Student: The target is a phosphoesterase from Coriobacteriia, possibly a single domain of it. Its site combines helices, strands and loops.

Target sequence: MLVGLVSDTHGTLPSGVARVFSRCQRILHAGDVGSLEVLRELESIAPADAVAGNMDGALTGVLDELLRVTLAGANVIVAHRLEEALRAHRASPADVLVVGHTHVPMVERREGVLVVNPGSVSRPRSAAGATVGVLEIAARGAIARIVAV

Starting nanobody: DVQLVESGGGLVHPGGSLRLSCAASGRTSGIEDMGWFRQAPGKDREFVAAIIVVFEKTYYADSVQGRFTISRDNDKNSVYLQMNSLKPEDTAVYYCAASLKYRSQFGESDFSYWGRGTQVTVSS

Backbone model:
Amino acid sequence: MLVGLVSDTHGTLPSGVARVFSRCQRILHAGDVGSLEVLRELESIAPADAVAGNMDGALTGVLDELLRVTLAGANVIVAHRLEEALRAHRASPADVLVVGHTHVPMVERREGVLVVNPGSVSRPRSAAGATVGVLEIAARGAIARIVAV
Amino acid sequence: DVQLVESGGGLVHPGGSLRLSCAASGRTSGIEDMGWFRQAPGKDREFVAAIIVVFEKTYYADSVQGRFTISRDNDKNSVYLQMNSLKPEDTAVYYCAASLKYRSQFGESDFSYWGRGTQVTVSS
């Protein structure tokens, strides 16, 4: 199963995202969505779930601040901030944490769980520039990649 | 809070049609998702269809794709389920469900408000 990972769009979605996500069956947005237009664009590609980020004031009534989803037998926590995702993981363990906020892509293991930050598509804070993630979930486990857009 | 009332259930022969209605009242302006679930005797409640209200985008369980249609009347805060080509395996209590949060997956835990259900029986 291929899952598109995106974060910190701040109201815009580059056209390259649709090409990278063209084979994904699901999309997860780790917050700072910016507007419902971003969600509409993502929904045109695949079913898209999102959490509210710290800059999503108008969307906090519409979006949860944390999501738990089961995808191809893997438990995934989505939260905007890493500490919130780790707190939720300690309470009820997951296989993958998807986070945003820092605008810096990251794939690493912490406290025994895979942590993925896809970076930012609109306001990157790393030399990698605008990025998204792709999560591949198989029977043997999950792996994530960061992809420039 | 949101209250949901289903109607339109009944007895029908295989191949027949029924139209279920769900009227929402209370805090209806905050509803982001609406859907239908069903529960056959001795089985778990299962997803049937949903609509994301703001995008008017619909989703269906594989077992009903092409036979059932979910729709919404914005003015009346109502959702409908048109059920065509009914089969005995469609026999169940049908529940309307609603969420105040945007979701694009449709498990029982993704919905906070539930109706009391309406019986649909498909029998020769």

Numbering is sequential along each chain, without an antibody scheme. How do they meet?

Tutor: All structures and outcomes here come from computation, not measurement. The nanobody's CDR2 lies around target E43, CDR1 touches target V62, and CDR3 stretches across target E43, D49 and D64.

Student: In the nanobody, R103 forms a salt bridge with target D64 and rests on L67. What does R103S do?

Tutor: It is predicted to weaken binding greatly, leaving no reliable pose. Losing the charge pair may be responsible.

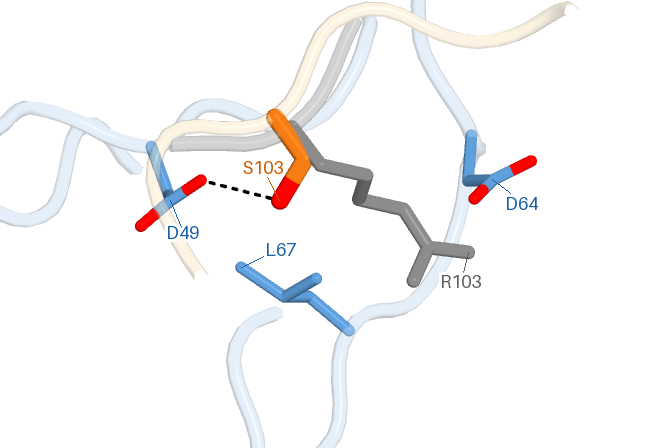
R103S near target D49, D64 and L67, with the old side chain gray, the new orange and target residues blue. Dashes in these pictures mark polar contacts in a single prediction; some don't hold up in repeat predictions, and the text doesn't count them.

Student: What about R103G with Y59W? Y59 hydrogen-bonds to target E43 and touches P47.

Tutor: This variant is computed to be very unfavorable and cannot be placed confidently. Either substitution could be the cause.

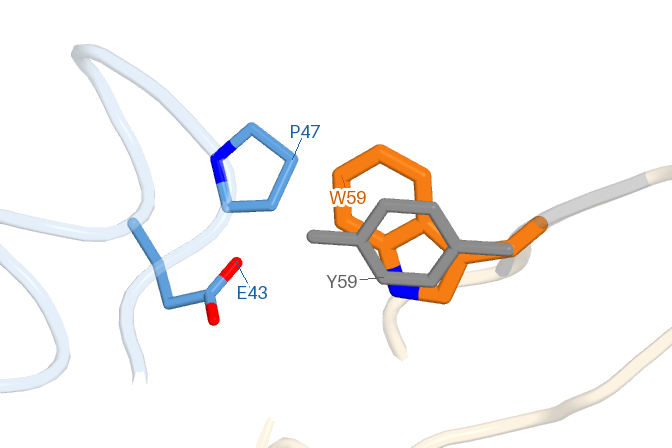
Y59W overlaid on the earlier pose, beside target E43 and P47.

Student: And E32M, where the glutamate lies against target V62?

Tutor: That is predicted to strengthen binding and becomes the running best. M32 reaches target L36 as well as V62, while binder I52 gains contact with target E43, and binder K101 with target V62. Methionine probably suits this hydrophobic patch better than a charge does.

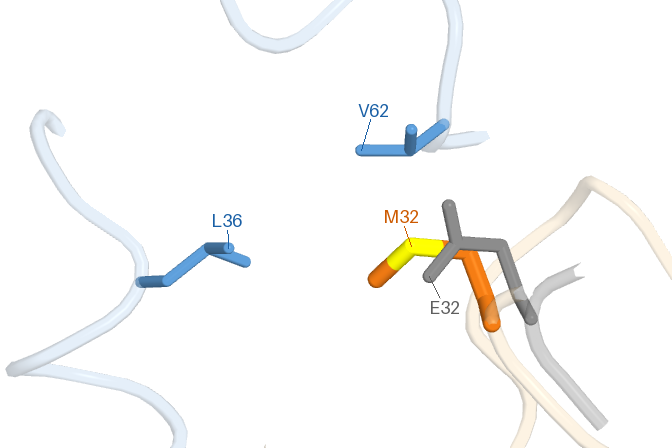
E32M with target L36 and V62.

Student: Keeping M32, what about Y102R with S104R? Y102 contacts target L39, E43 and L63, and hydrogen-bonds to E43 and the A48 and V62 backbones. S104 touches target P47 and A48, hydrogen-bonds to E43, and uses its backbone to bond with R26 and D49.

Tutor: The pair is expected to reduce affinity sharply. No dependable pose emerges, perhaps because that network is disrupted.

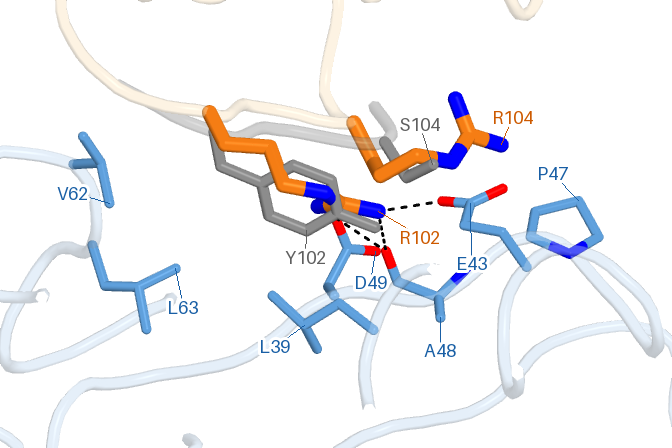
Y102R and S104R among target L39, E43, D49 and L63.

Student: And S104R alone, replacing that same serine?

Tutor: It is predicted to bind worse than the running best. R104 forms a salt bridge with target E43 and touches A48 and D49, which apparently cannot compensate for the lost backbone hydrogen bonds.

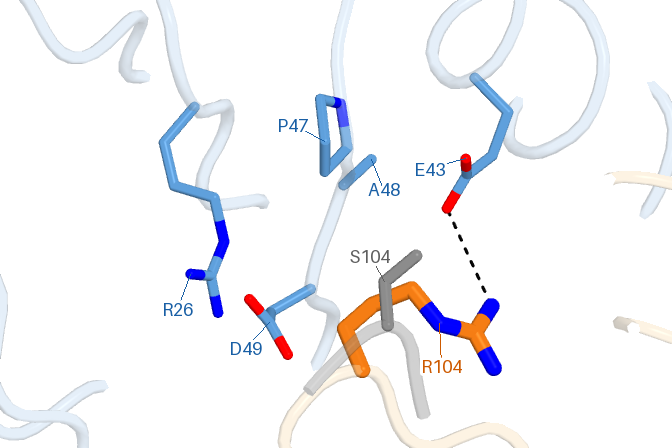
S104R near target R26, E43, A48 and D49.

Student: How about L100D with R103K? L100 only grazes target G61 and V62, while R103 holds target D64 and L67.

Tutor: Together they are predicted to be harmless, without gain, so neither is kept. Both new residues retain the old contacts, suggesting that lysine can supply the charge and that position 100 is peripheral.

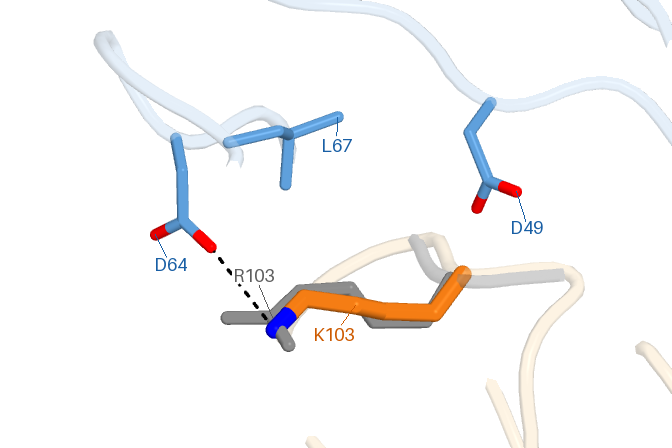
R103K beside target D49, D64 and L67.

Student: What does S104D do to the serine's place beside target E43 and D49?

Tutor: It is predicted to be very harmful, with no trustworthy pose. The neighboring carboxylates would probably repel aspartate.

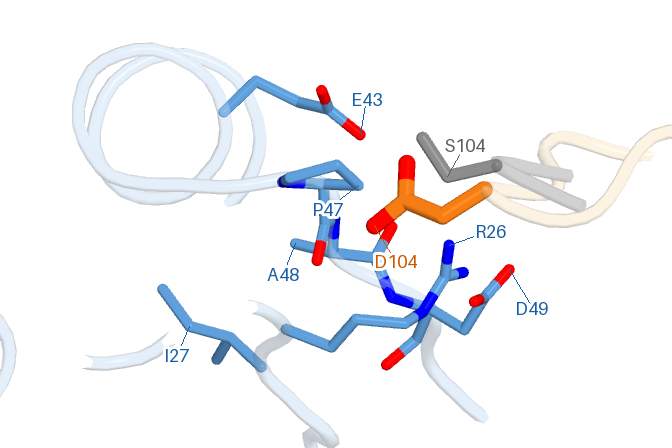
S104D overlaid on the earlier pose, near target R26, E43 and D49.

Student: Binder Y59 and Y102 both hydrogen-bond to target E43. What happens with Y59F and Y102F?

Tutor: Predicted binding is about unchanged, and the tyrosines stay. The hydroxyl bonds vanish and binder F55 loses target L36, but both rings keep their packing, and F102 still bonds to the target V62 backbone. The rings seem to matter more than the hydroxyls.

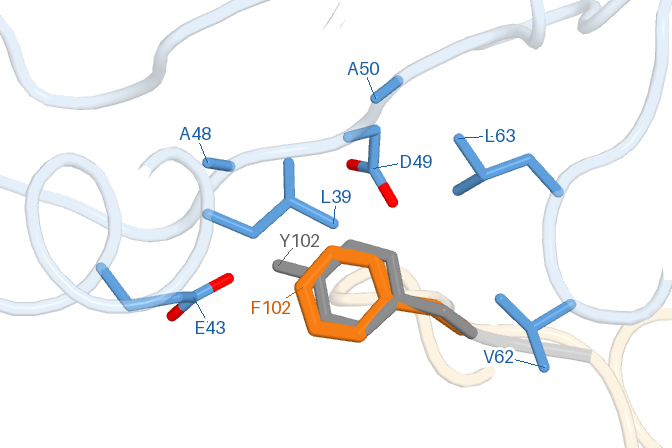
Y102F among target L39, E43, V62 and L63.

Student: And L100N with S104G, changing the leucine that skims target G61 and V62 and the serine bonded to target E43?

Tutor: That variant is predicted to bind far worse. N100 stays marginal. G104 makes backbone bonds with target A48 and D49 but loses R26, E43 and P47. Those losses and glycine's flexibility are plausible causes, though neither substitution is isolated.

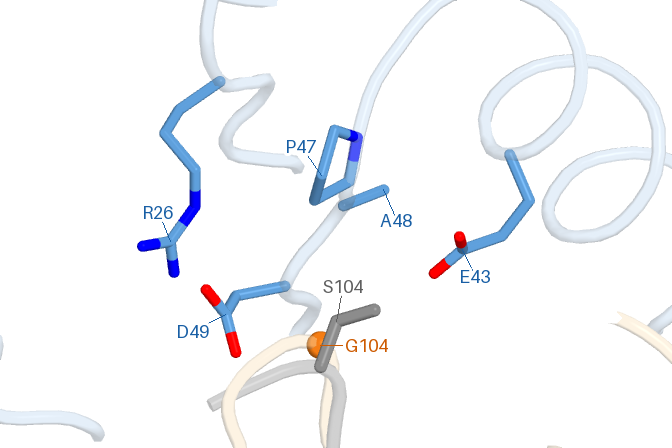
S104G with target R26, E43, P47, A48 and D49.

Student: What about Y102W, enlarging the ring against target L39, E43 and L63?

Tutor: A large drop in affinity is expected. W102 keeps that packing but loses the hydrogen bond to target E43. Despite gains elsewhere, binder F55 loses target L36, L39 and E43, so the bigger ring may displace its neighbor.

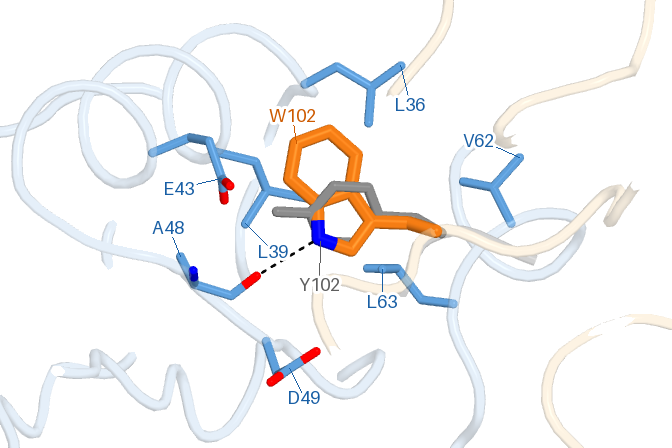
Y102W among target L36, L39, E43 and L63.

Student: Binder K101 touches target V62, and binder S104 sits against target P47 and A48. How do K101E and S104Y fare?

Tutor: They are computed to be highly unfavorable, and the pose is uncertain. Glutamate might repel target D64, or tyrosine might not fit.

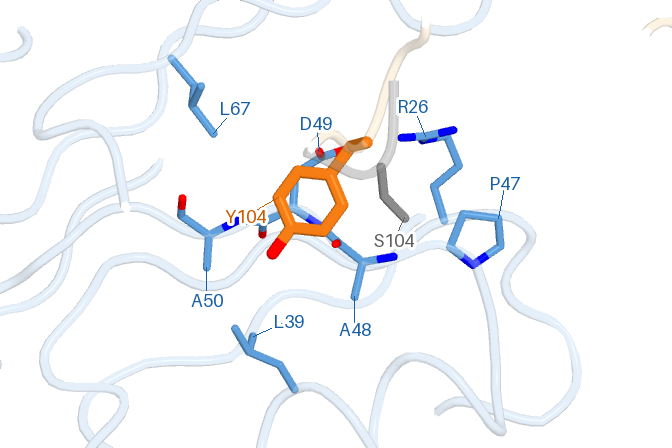
S104Y overlaid on the earlier pose, near target P47, A48 and D49.

Student: Binder F55 covers target L36, L39, R40 and E43. What follows from F55D?

Tutor: Binding is predicted to weaken greatly, with no convincing pose. Aspartate likely sacrifices the leucine packing while bringing negative charge near target E43.

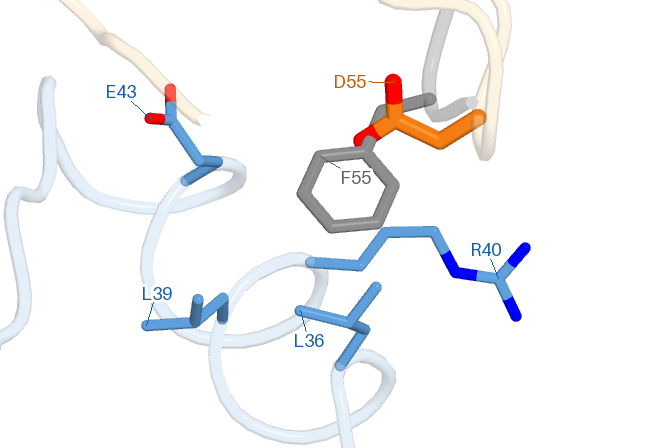
F55D beside target L36, L39, R40 and E43.

Student: And M32I, where methionine spans target L36 and V62?

Tutor: It is predicted to be harmful. I32 retains only target V62, presumably because the branched side chain has less reach.

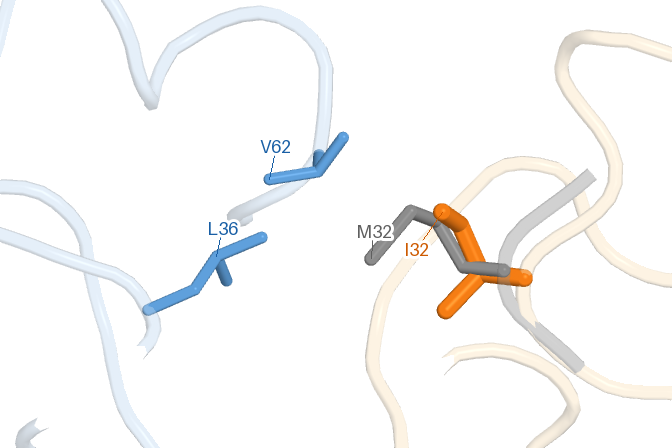
M32I with target L36 and V62.

Student: What about F55L with Y102F? Both original rings touch target L39 and E43.

Tutor: This pair is expected to reduce affinity. L55 keeps target R40 and E43 but loses both leucines, F102 lacks the hydroxyl bonds, and binder I52 leaves target E43. Since Y102F is tolerated alongside Y59F, F55L is the likelier cause.

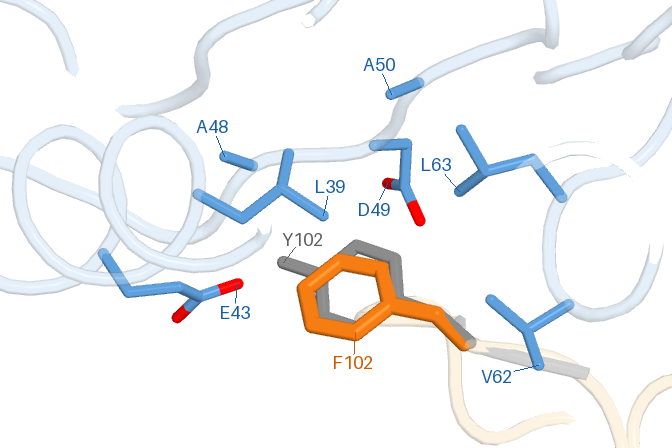
Y102F near target L39, E43, A48 and L63.

Student: How about M32F with E108V? M32 rests on target L36 and V62, while E108 has no lasting target contact.

Tutor: The variant is predicted to bind worse. F32 keeps both partners and CDR3 gains polar contacts, although binder F55 loses target L36. The contacts don't clearly explain this result.

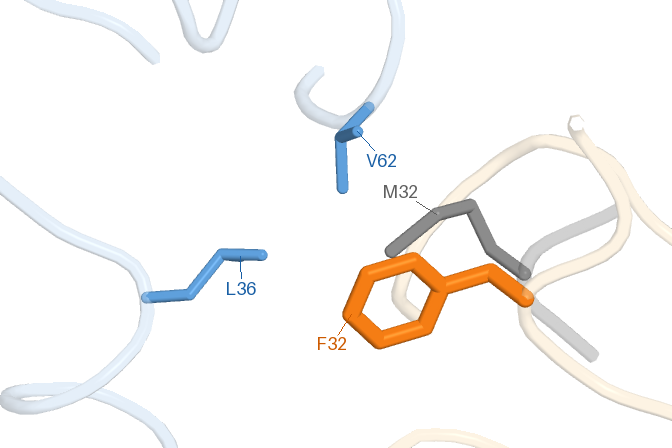
M32F beside target L36 and V62.

Student: And F55E, replacing the ring over target L36, L39, R40 and E43?

Tutor: It is computed to be strongly unfavorable, without a reliable pose. As with aspartate, an acid seems a poor replacement for a broad nonpolar surface.

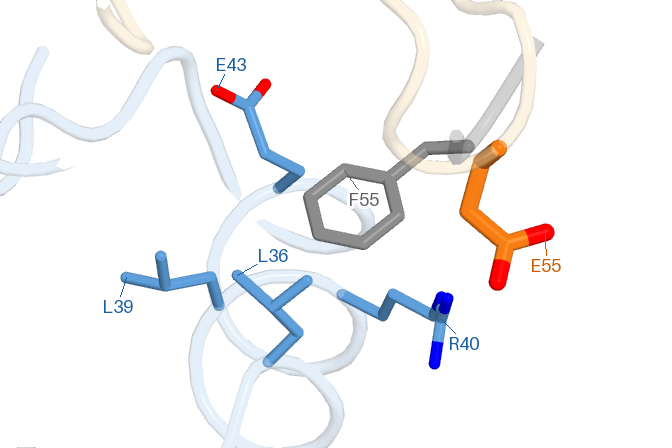
F55E with target L36, L39, R40 and E43.

Student: What about R103S with Q105R? R103 engages target D64 and L67, and Q105 touches target V69.

Tutor: Together they are expected to enhance affinity, giving a new running best. R105 keeps target V69 and adds packing and a salt bridge with D49, which S103 only brushes. Binder K101 now pairs with target D64, and binder S104 trades packing on target A48 for a hydrogen bond to its backbone. The new charge pairs may offset the loss of R103, though Q105R is never tried alone.

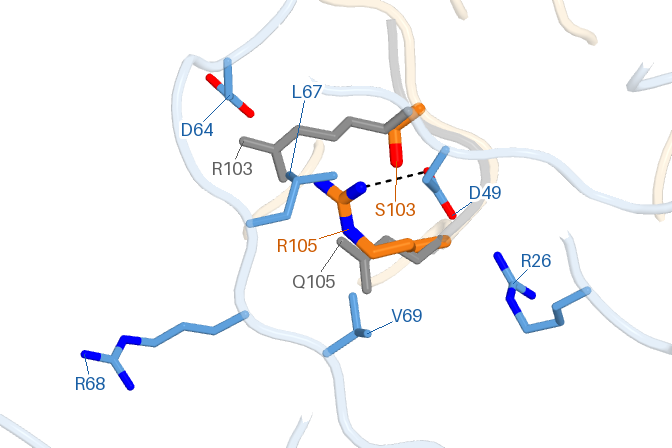
R103S and Q105R near target D49, D64, L67 and V69.

Student: From there, what do F55R and Y102E do? F55 lies over target L36, L39, R40 and E43, and Y102 against target L39, E43, A48 and L63.

Tutor: They are predicted to be severely harmful, leaving no credible pose. Charges probably suit these largely nonpolar contacts poorly, but their separate effects are unknown.

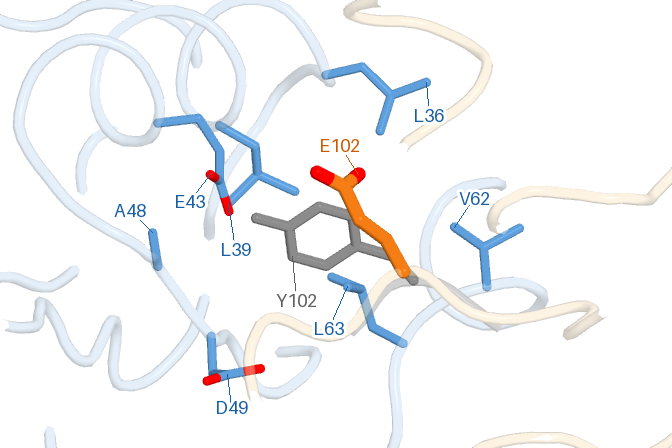
Y102E overlaid on the earlier pose, near target L39, E43 and L63.

Student: Which design is best overall?

Tutor: The one carrying E32M, R103S and Q105R. It is predicted to bind far better than the start, with a confidently modelled interface.

Final sequence: DVQLVESGGGLVHPGGSLRLSCAASGRTSGIMDMGWFRQAPGKDREFVAAIIVVFEKTYYADSVQGRFTISRDNDKNSVYLQMNSLKPEDTAVYYCAASLKYSSRFGESDFSYWGRGTQVTVSS

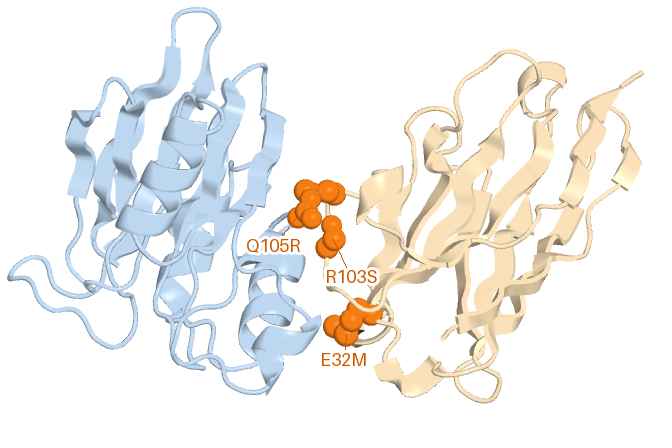
The final complex, with the target pale blue, the binder pale orange and side chains differing from the start as orange spheres.

Student: So what does this target want from a binder?

Tutor: The predictions favor nonpolar cover for target L36, L39, V62 and L63: flexible methionine at binder position 32, phenylalanine at 55, and tyrosine or possibly phenylalanine at 102. They favor a small serine at 104, whose backbone and hydroxyl both make hydrogen bonds. They also favor positive partners for the acids, with binder K57, K101 and R105 meeting target E43, D64 and D49 respectively.

In the binder, they argue against acids at 55, isoleucine at 32, tryptophan and probably charges at 102, replacing S104, and removing the positive charge at 103 without compensation nearby.